# Designing a nanobody against a Eubacteriales minor capsid protein

The starting design is a 120-residue nanobody that sits against a largely helical, acidic surface of a minor capsid protein from Eubacteriales.

Target sequence: MDKGKEPLDKNWKSSTIKYDTQLFAENQIEFMKEIGISINFSNISDDDYVAIEEKVSEYLQKKGFNEDYSPNEDGKMCESILDML

Starting nanobody: EVQLVESGGGLVQPGGSLRLSCTTSTSDFSSYLMGWYRQAPGKQRELVASISPRGRTDYADSMKGRFTISRDNARNTVFLEMNNLTTEDTAVYYCNALLYGPGLGSGLYWGQGTQVTVSS

This is the structural model for those sequences.
Amino acid sequence: MDKGKEPLDKNWKSSTIKYDTQLFAENQIEFMKEIGISINFSNISDDDYVAIEEKVSEYLQKKGFNEDYSPNEDGKMCESILDML
Amino acid sequence: EVQLVESGGGLVQPGGSLRLSCTTSTSDFSSYLMGWYRQAPGKQRELVASISPRGRTDYADSMKGRFTISRDNARNTVFLEMNNLTTEDTAVYYCNALLYGPGLGSGLYWGQGTQVTVSS
Repeated sequence: MDKGKEPLDKNWKSSTIKYDTQLFAENQIEFMKEIGISINFSNISDDDYVAIEEKVSEYLQKKGFNEDYSPNEDGKMCESILDML
Repeated sequence: EVQLVESGGGLVQPGGSLRLSCTTSTSDFSSYLMGWYRQAPGKQRELVASISPRGRTDYADSMKGRFTISRDNARNTVFLEMNNLTTEDTAVYYCNALLYGPGLGSGLYWGQGTQVTVSS
């Protein structure tokens, strides 16, 4: 929620900053678990990113579109996850 | 615009084999998730197999061991080898492709289909 907060020293931890832009929101994680992705979301390996990309893309292909070929709600969730990769 | 052209359908006797092909016109084929679906008369369209850009495959449970999906990225072609066919495999077979671009959204594209008829 308070992502706008920064350390007082902007160079503080710049060489040690953990980039949580690779971390997913809670609703994204819940979705991934529901579609069968079983990984440690607190420590995501390179192989895990590949597995996420492939399983989420597969789900998007199979279940992510309305009959008019627009993304449905699950499809939009899939796109939001793929955008993080 | 992605154009998908299926071929290889036809009439075959039970126990027979067919190889379906789907060729695309785009140079981006190697990045697409490709799939085969089928629709029998009076039934909903169902997944047969899919193959990722890296070659990972997925099959519907009923097709396991009889059908093989593969891709030739140099020729922009995805294949479906179908063996031990039964009358229950009679359907129109559709190729599809999922295109996704970060920030650009996604698109799902379908071919026109190729008829497979298994009949004695």

Numbering is sequential along each chain, not an antibody scheme. All structures and binding changes here are model predictions, not experimental observations.

The nanobody's CDR2 faces target Glu53, Glu54 and Glu58, while CDR1 rests on Ser57 and Gln61. CDR3 covers the target's hydrophobic Leu60, Phe65 and Leu82 and hydrogen-bonds to Gln61, Glu79 and Asp83. Framework Leu47 and Trp110 lie against target Lys62 and Tyr69, respectively.

Each step mutates the reference, meaning the best design so far, and is compared with it.

## 1. D58T

In CDR2, Asp58 forms a salt bridge with target Lys62 but also presses against the like-charged Glu58. The mutation is predicted to improve binding and enters the reference. Thr58 gives up the bridge and hydrogen-bonds to Glu58, so relief from repulsion probably outweighs the lost ion pair.

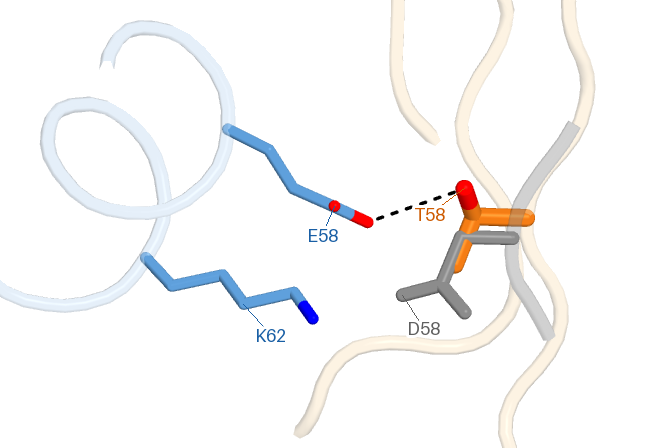
D58T beside target Glu58 and Lys62, with the old side chain gray, the new one orange and target residues blue. Only one of the repeated predictions is pictured each time, with dashes for its possible hydrogen bonds; the discussion ignores those that don't recur across predictions.

## 2. M34T, R54W, S106I

Met34 in CDR1 grazes target Gln61, Arg54 in CDR2 forms salt bridges with Glu53 and Glu54, and Ser106 in CDR3 hydrogen-bonds to Glu79. Together the mutations are predicted to impair binding severely. No reliable pose emerges. Losing a charge and a hydroxyl that suit glutamates could explain this, though no mutation is isolated.

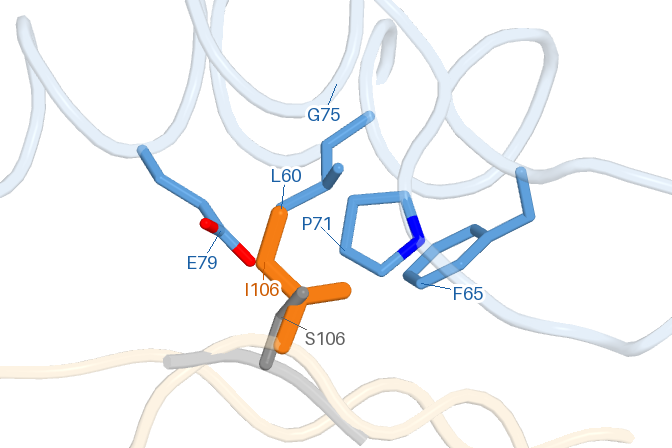
S106I overlaid on the reference pose, near target Phe65 and Glu79.

## 3. Y100F

Tyr100 in CDR3 lies against target Glu79 and Leu82, hydrogen-bonding to Asp83 and the Glu79 backbone. Removing its hydroxyl is predicted to impair binding greatly. The pose becomes uncertain, suggesting that the hydroxyl helps anchor the loop in this design.

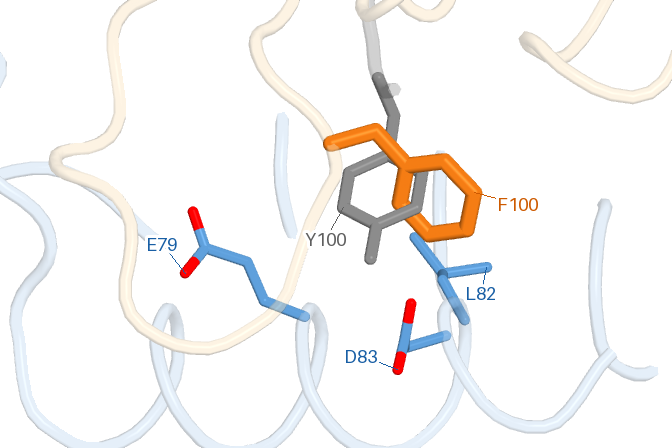
Y100F with target Glu79, Leu82 and Asp83.

## 4. L33N, R56K, Y100F

Leu33 in CDR1 rests on target Ser57, Glu58 and Gln61. Arg56 in CDR2 pairs with Glu54 and Glu58 and hydrogen-bonds to the Glu54 backbone, while Tyr100 contacts Glu79, Leu82 and Asp83. The set is predicted to impair binding sharply, leaving no dependable pose. Y100F alone could account for that, so little is learned about the others.

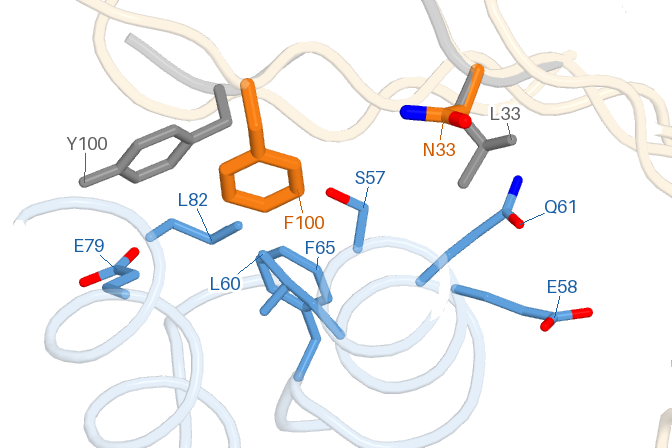
Y100F and L33N overlaid on the reference pose, near target Ser57, Gln61, Glu79 and Leu82.

## 5. R56K

Arg56, which bridges target Glu54 and Glu58, now changes alone. This is predicted to impair binding. The model cannot place the variant with confidence. Lysine keeps the charge, but may not span both glutamates as arginine's broad guanidinium group does in this design.

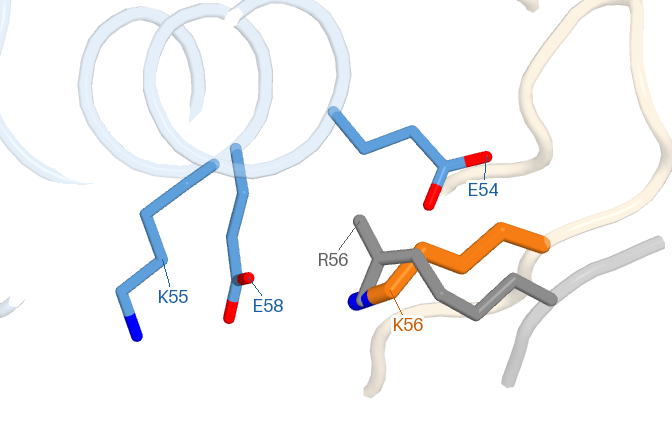
R56K with target Glu54, Lys55 and Glu58.

## 6. L104E

Leu104 in CDR3 has no consistent contact with the target. Glutamate here is predicted to impair binding heavily. No trustworthy pose results, and lost contacts offer no explanation. Repulsion from nearby target Asp83 is one possibility.

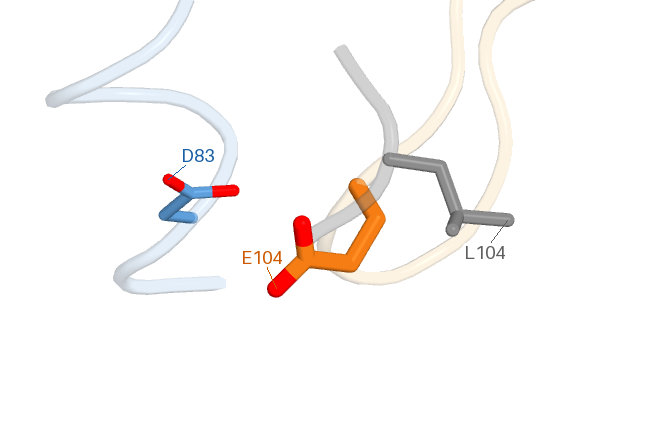
L104E overlaid on the reference pose, near target Asp83.

## 7. G103H

Gly103 in CDR3 hydrogen-bonds to target Asp83 through its backbone. The mutation is predicted to impair binding greatly. The complex is left unresolved, perhaps because the loop needs glycine's flexibility or small size to approach Asp83.

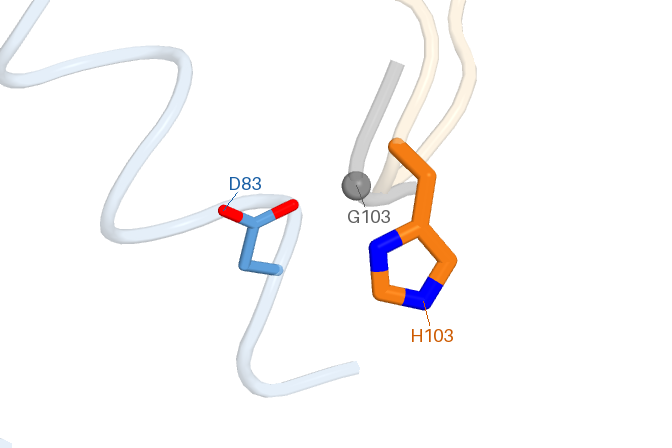
G103H overlaid on the reference pose, near target Asp83.

## 8. T58I, N96R, G103P

Thr58 hydrogen-bonds to target Glu58, Asn96 in CDR3 to Gln61, and the Gly103 backbone to Asp83. The combination is predicted to impair binding severely. There is no reliable pose, and any of the three could be responsible: isoleucine lacks a hydroxyl, arginine is much longer than asparagine, and proline has no backbone NH.

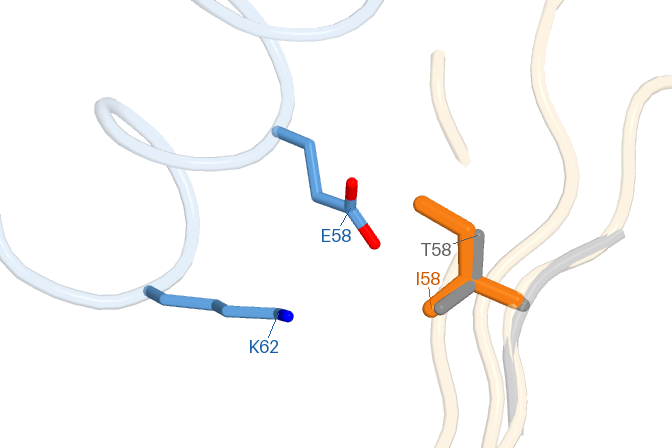
T58I overlaid on the reference pose, near target Glu58 and Lys62.

## 9. G35N

Gly35 in CDR1 only brushes target Gln61. Adding a side chain is predicted to impair binding sharply. The docking becomes uncertain, possibly because asparagine crowds Gln61 or the nanobody's own neighboring residues.

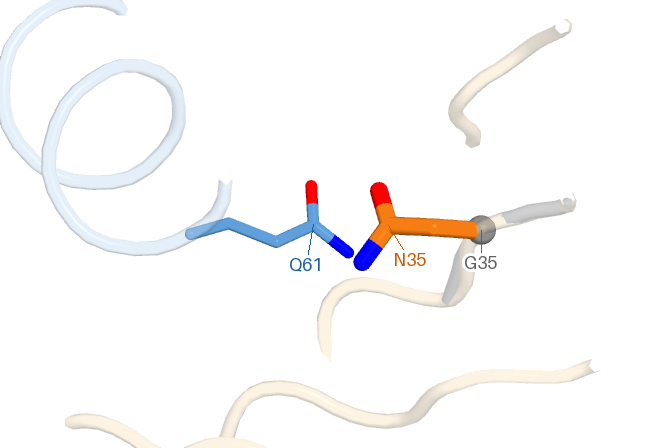
G35N overlaid on the reference pose, near target Gln61.

## 10. L33N, P53K, R56K

Leu33 lies on target Ser57, Glu58 and Gln61, Pro53 in CDR2 makes no lasting contact, and Arg56 bridges Glu54 and Glu58. These mutations are predicted to improve binding greatly, and all three join the reference.

Asn33 hydrogen-bonds to target Ser57 and, through its own backbone, to Gln61. Lys53 forms a salt bridge with Glu53, while Lys56 merely rests on Glu54. The nanobody's Tyr100 shifts from Glu79 and Asp83 to lie against Glu53 and Ser57, hydrogen-bonding to Glu53. Since R56K alone was unfavorable, the gain probably comes from Asn33, Lys53 or the combination.

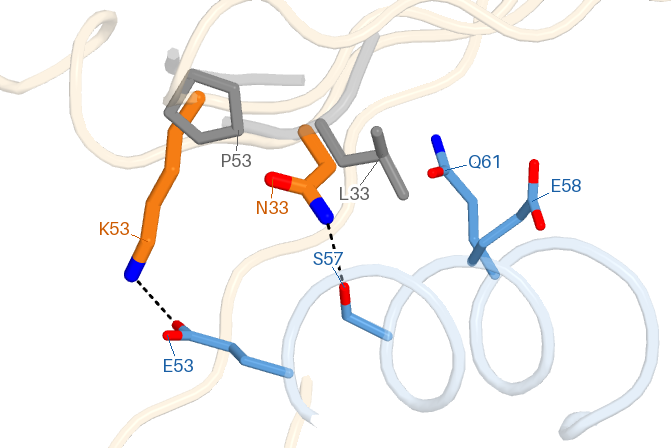
L33N and P53K with target Glu53, Ser57, Glu58 and Gln61.

## 11. R54K, L98N, L108V

Arg54 pairs with target Glu53 and Glu54. In CDR3, Leu98 covers Ser57, Leu60, Gln61 and Phe65, and Leu108 touches Gln61 and Phe65. The trio is predicted to impair binding heavily. No convincing pose remains. Polar or shorter side chains may cover the hydrophobic patch poorly, though R54K could also contribute.

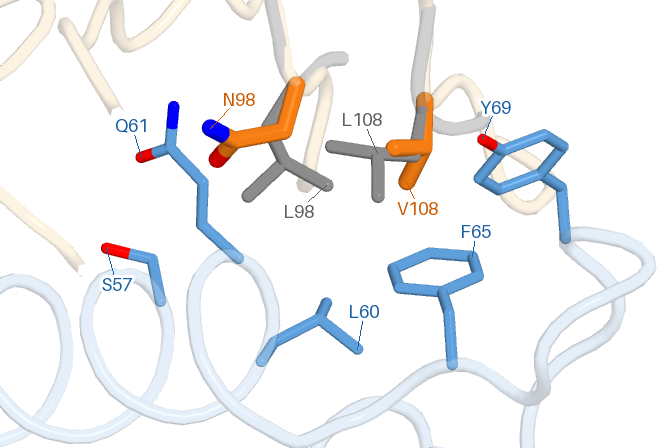
L98N and L108V overlaid on the reference pose, near target Leu60, Gln61 and Phe65.

## 12. Y100F

Tyr100 now hydrogen-bonds to target Glu53 and lies against Glu53, Ser57 and Leu82. Phenylalanine is predicted to impair binding greatly. Its ring still touches Glu53 and Leu82, but the hydrogen bond is gone, as are the backbone bonds from Gly103 to target Asp83 and Ser106 to target Glu79. Framework Tyr37 gains a bond to the target's Gln61 backbone. The hydroxyl seems to help position CDR3 in this setting.

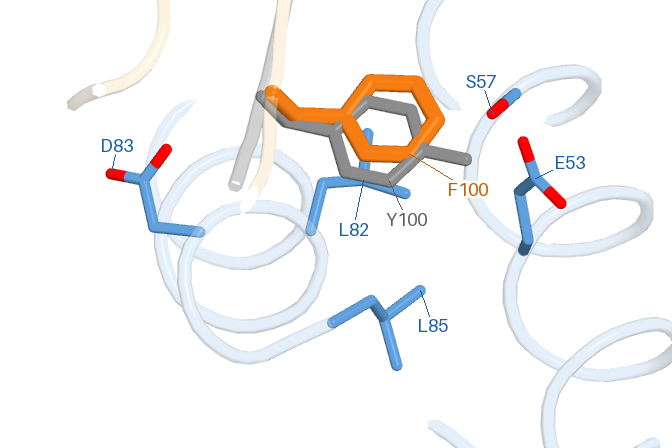
Y100F with target Glu53, Ser57, Leu82 and Asp83, the reference overlaid on the new pose.

## 13. M34L, Y100F, G101R

Met34 grazes target Gln61, Tyr100 contacts Glu53, Ser57 and Leu82, and Gly101 in CDR3 brushes Asp83. Predicted binding is about unchanged, so the reference stays.

Phe100 settles on target Glu79, Leu82 and Asp83, Leu34 still grazes Gln61, and Arg101 finds no steady partner. Arg54 gains contact with target Val50, while Asn33 loses its bond to target Ser57. The accompanying mutations evidently offset Y100F, perhaps through loop repositioning or added positive charge, so the hydroxyl is not always essential.

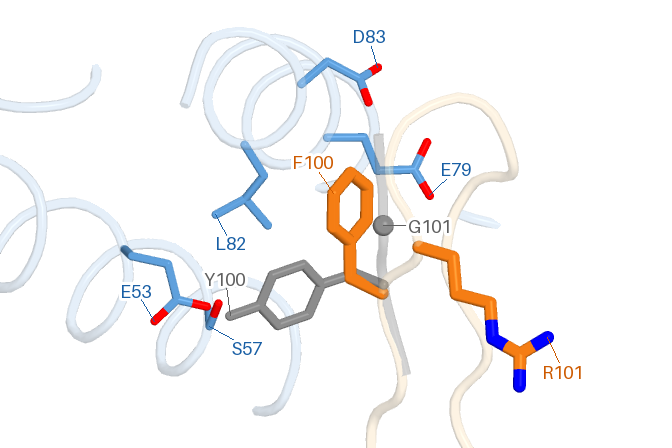
Y100F and G101R with target Glu53, Glu79, Leu82 and Asp83.

## 14. K56H

Lys56 rests on target Glu54. Histidine leaves predicted binding essentially the same and is not carried forward. It makes the same contact, suggesting that position 56 needs no full charge once its salt bridges are gone.

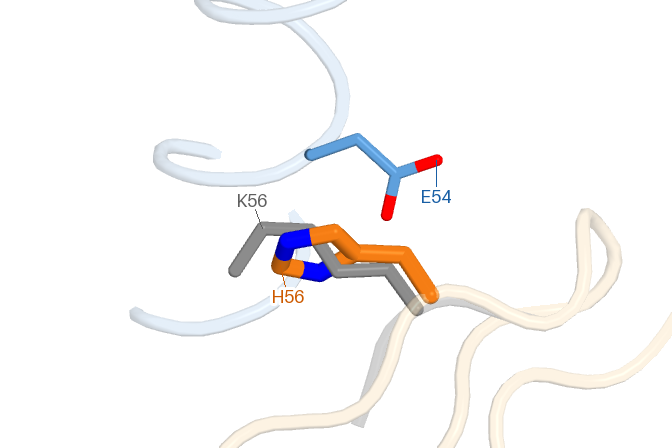
K56H with target Glu54.

## 15. R54Y, G101T, S106N

Arg54 bridges target Glu53 and Glu54, Gly101 brushes Asp83, and Ser106 hydrogen-bonds to Glu79. Changing all three is predicted to impair binding severely. The pose is unreliable. As in step 2, both Arg54 and Ser106 are replaced, so their contributions cannot be separated.

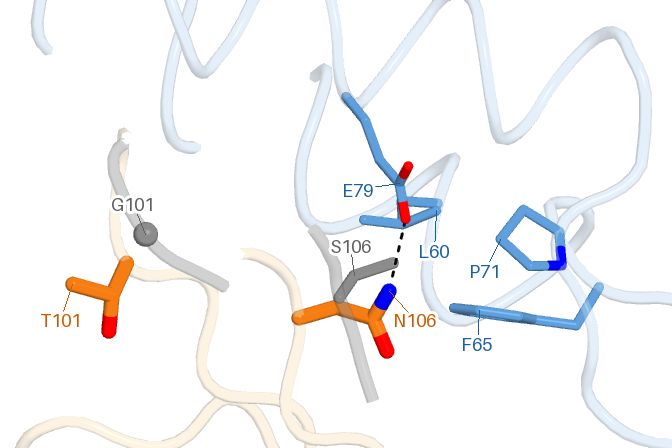
S106N and G101T with target Phe65, Pro71 and Glu79.

## 16. N33D

Asn33 hydrogen-bonds to target Ser57 and Gln61. Aspartate is predicted to impair binding. Both bonds persist, so the likely cost is a negative charge placed against an acidic helix.

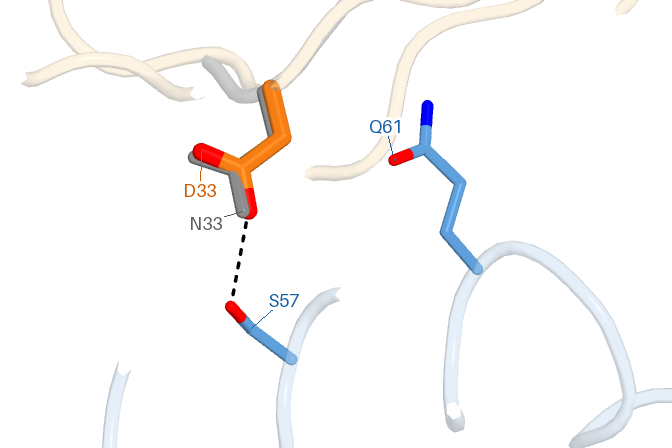
N33D with target Ser57 and Gln61.

## 17. G35V, S50N, Y100R

Gly35 grazes target Gln61, Ser50 in CDR2 grazes Glu58, and Tyr100 contacts Glu53, Ser57 and Leu82. The mutations are predicted to impair binding sharply. No credible pose forms. Crowding at position 35, as suspected in step 9, or loss of the aromatic ring may be responsible, but neither is isolated.

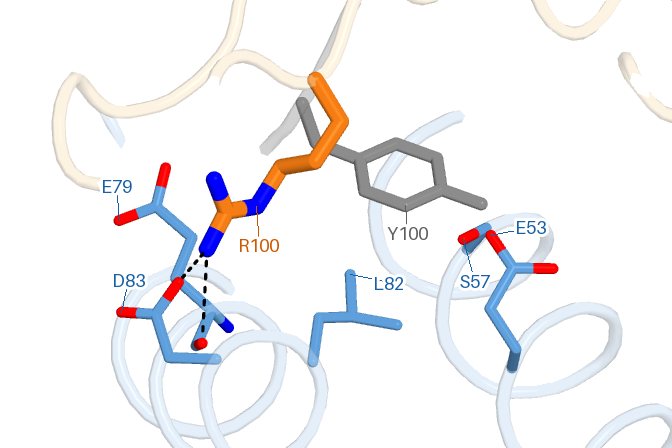
Y100R with target Glu53, Ser57, Glu79, Leu82 and Asp83.

## The final design

The best design comes from step 10 and carries L33N, P53K, R56K and D58T. It is predicted to bind far better than the starting nanobody, with a confidently modelled interface.

Final nanobody: EVQLVESGGGLVQPGGSLRLSCTTSTSDFSSYNMGWYRQAPGKQRELVASISKRGKTTYADSMKGRFTISRDNARNTVFLEMNNLTTEDTAVYYCNALLYGPGLGSGLYWGQGTQVTVSS

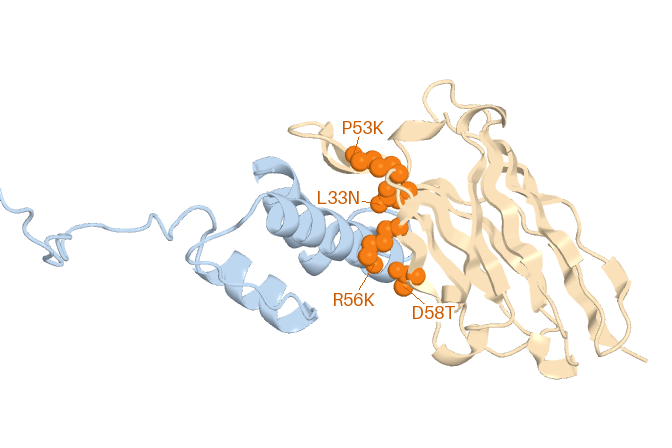
The final complex, with the target pale blue, the nanobody pale orange and side chains that differ from the start as orange spheres.

## What this target wants from a binder

Along the target's acidic helix, the predictions favor positive or neutral polar side chains. The nanobody's Lys53 and Arg54 pair with target Glu53 and Glu54, Thr58 bonds to Glu58, and Asn33 and Asn96 engage Ser57 and Gln61. Position 56 accepts lysine or histidine in the final setting.

In CDR3, the favored design keeps hydrophobic Leu98 and Leu108 over target Phe65, and a small hydroxyl at Ser106 for Glu79, though these positions were only changed in combinations. Position 100 favors tyrosine against target Glu53 and Leu82, with phenylalanine tolerated only alongside M34L and G101R.

The predictions argue against replacing the nanobody's Gly35 or Gly103 with larger residues, and against acidic side chains at its positions 33, 58 and 104.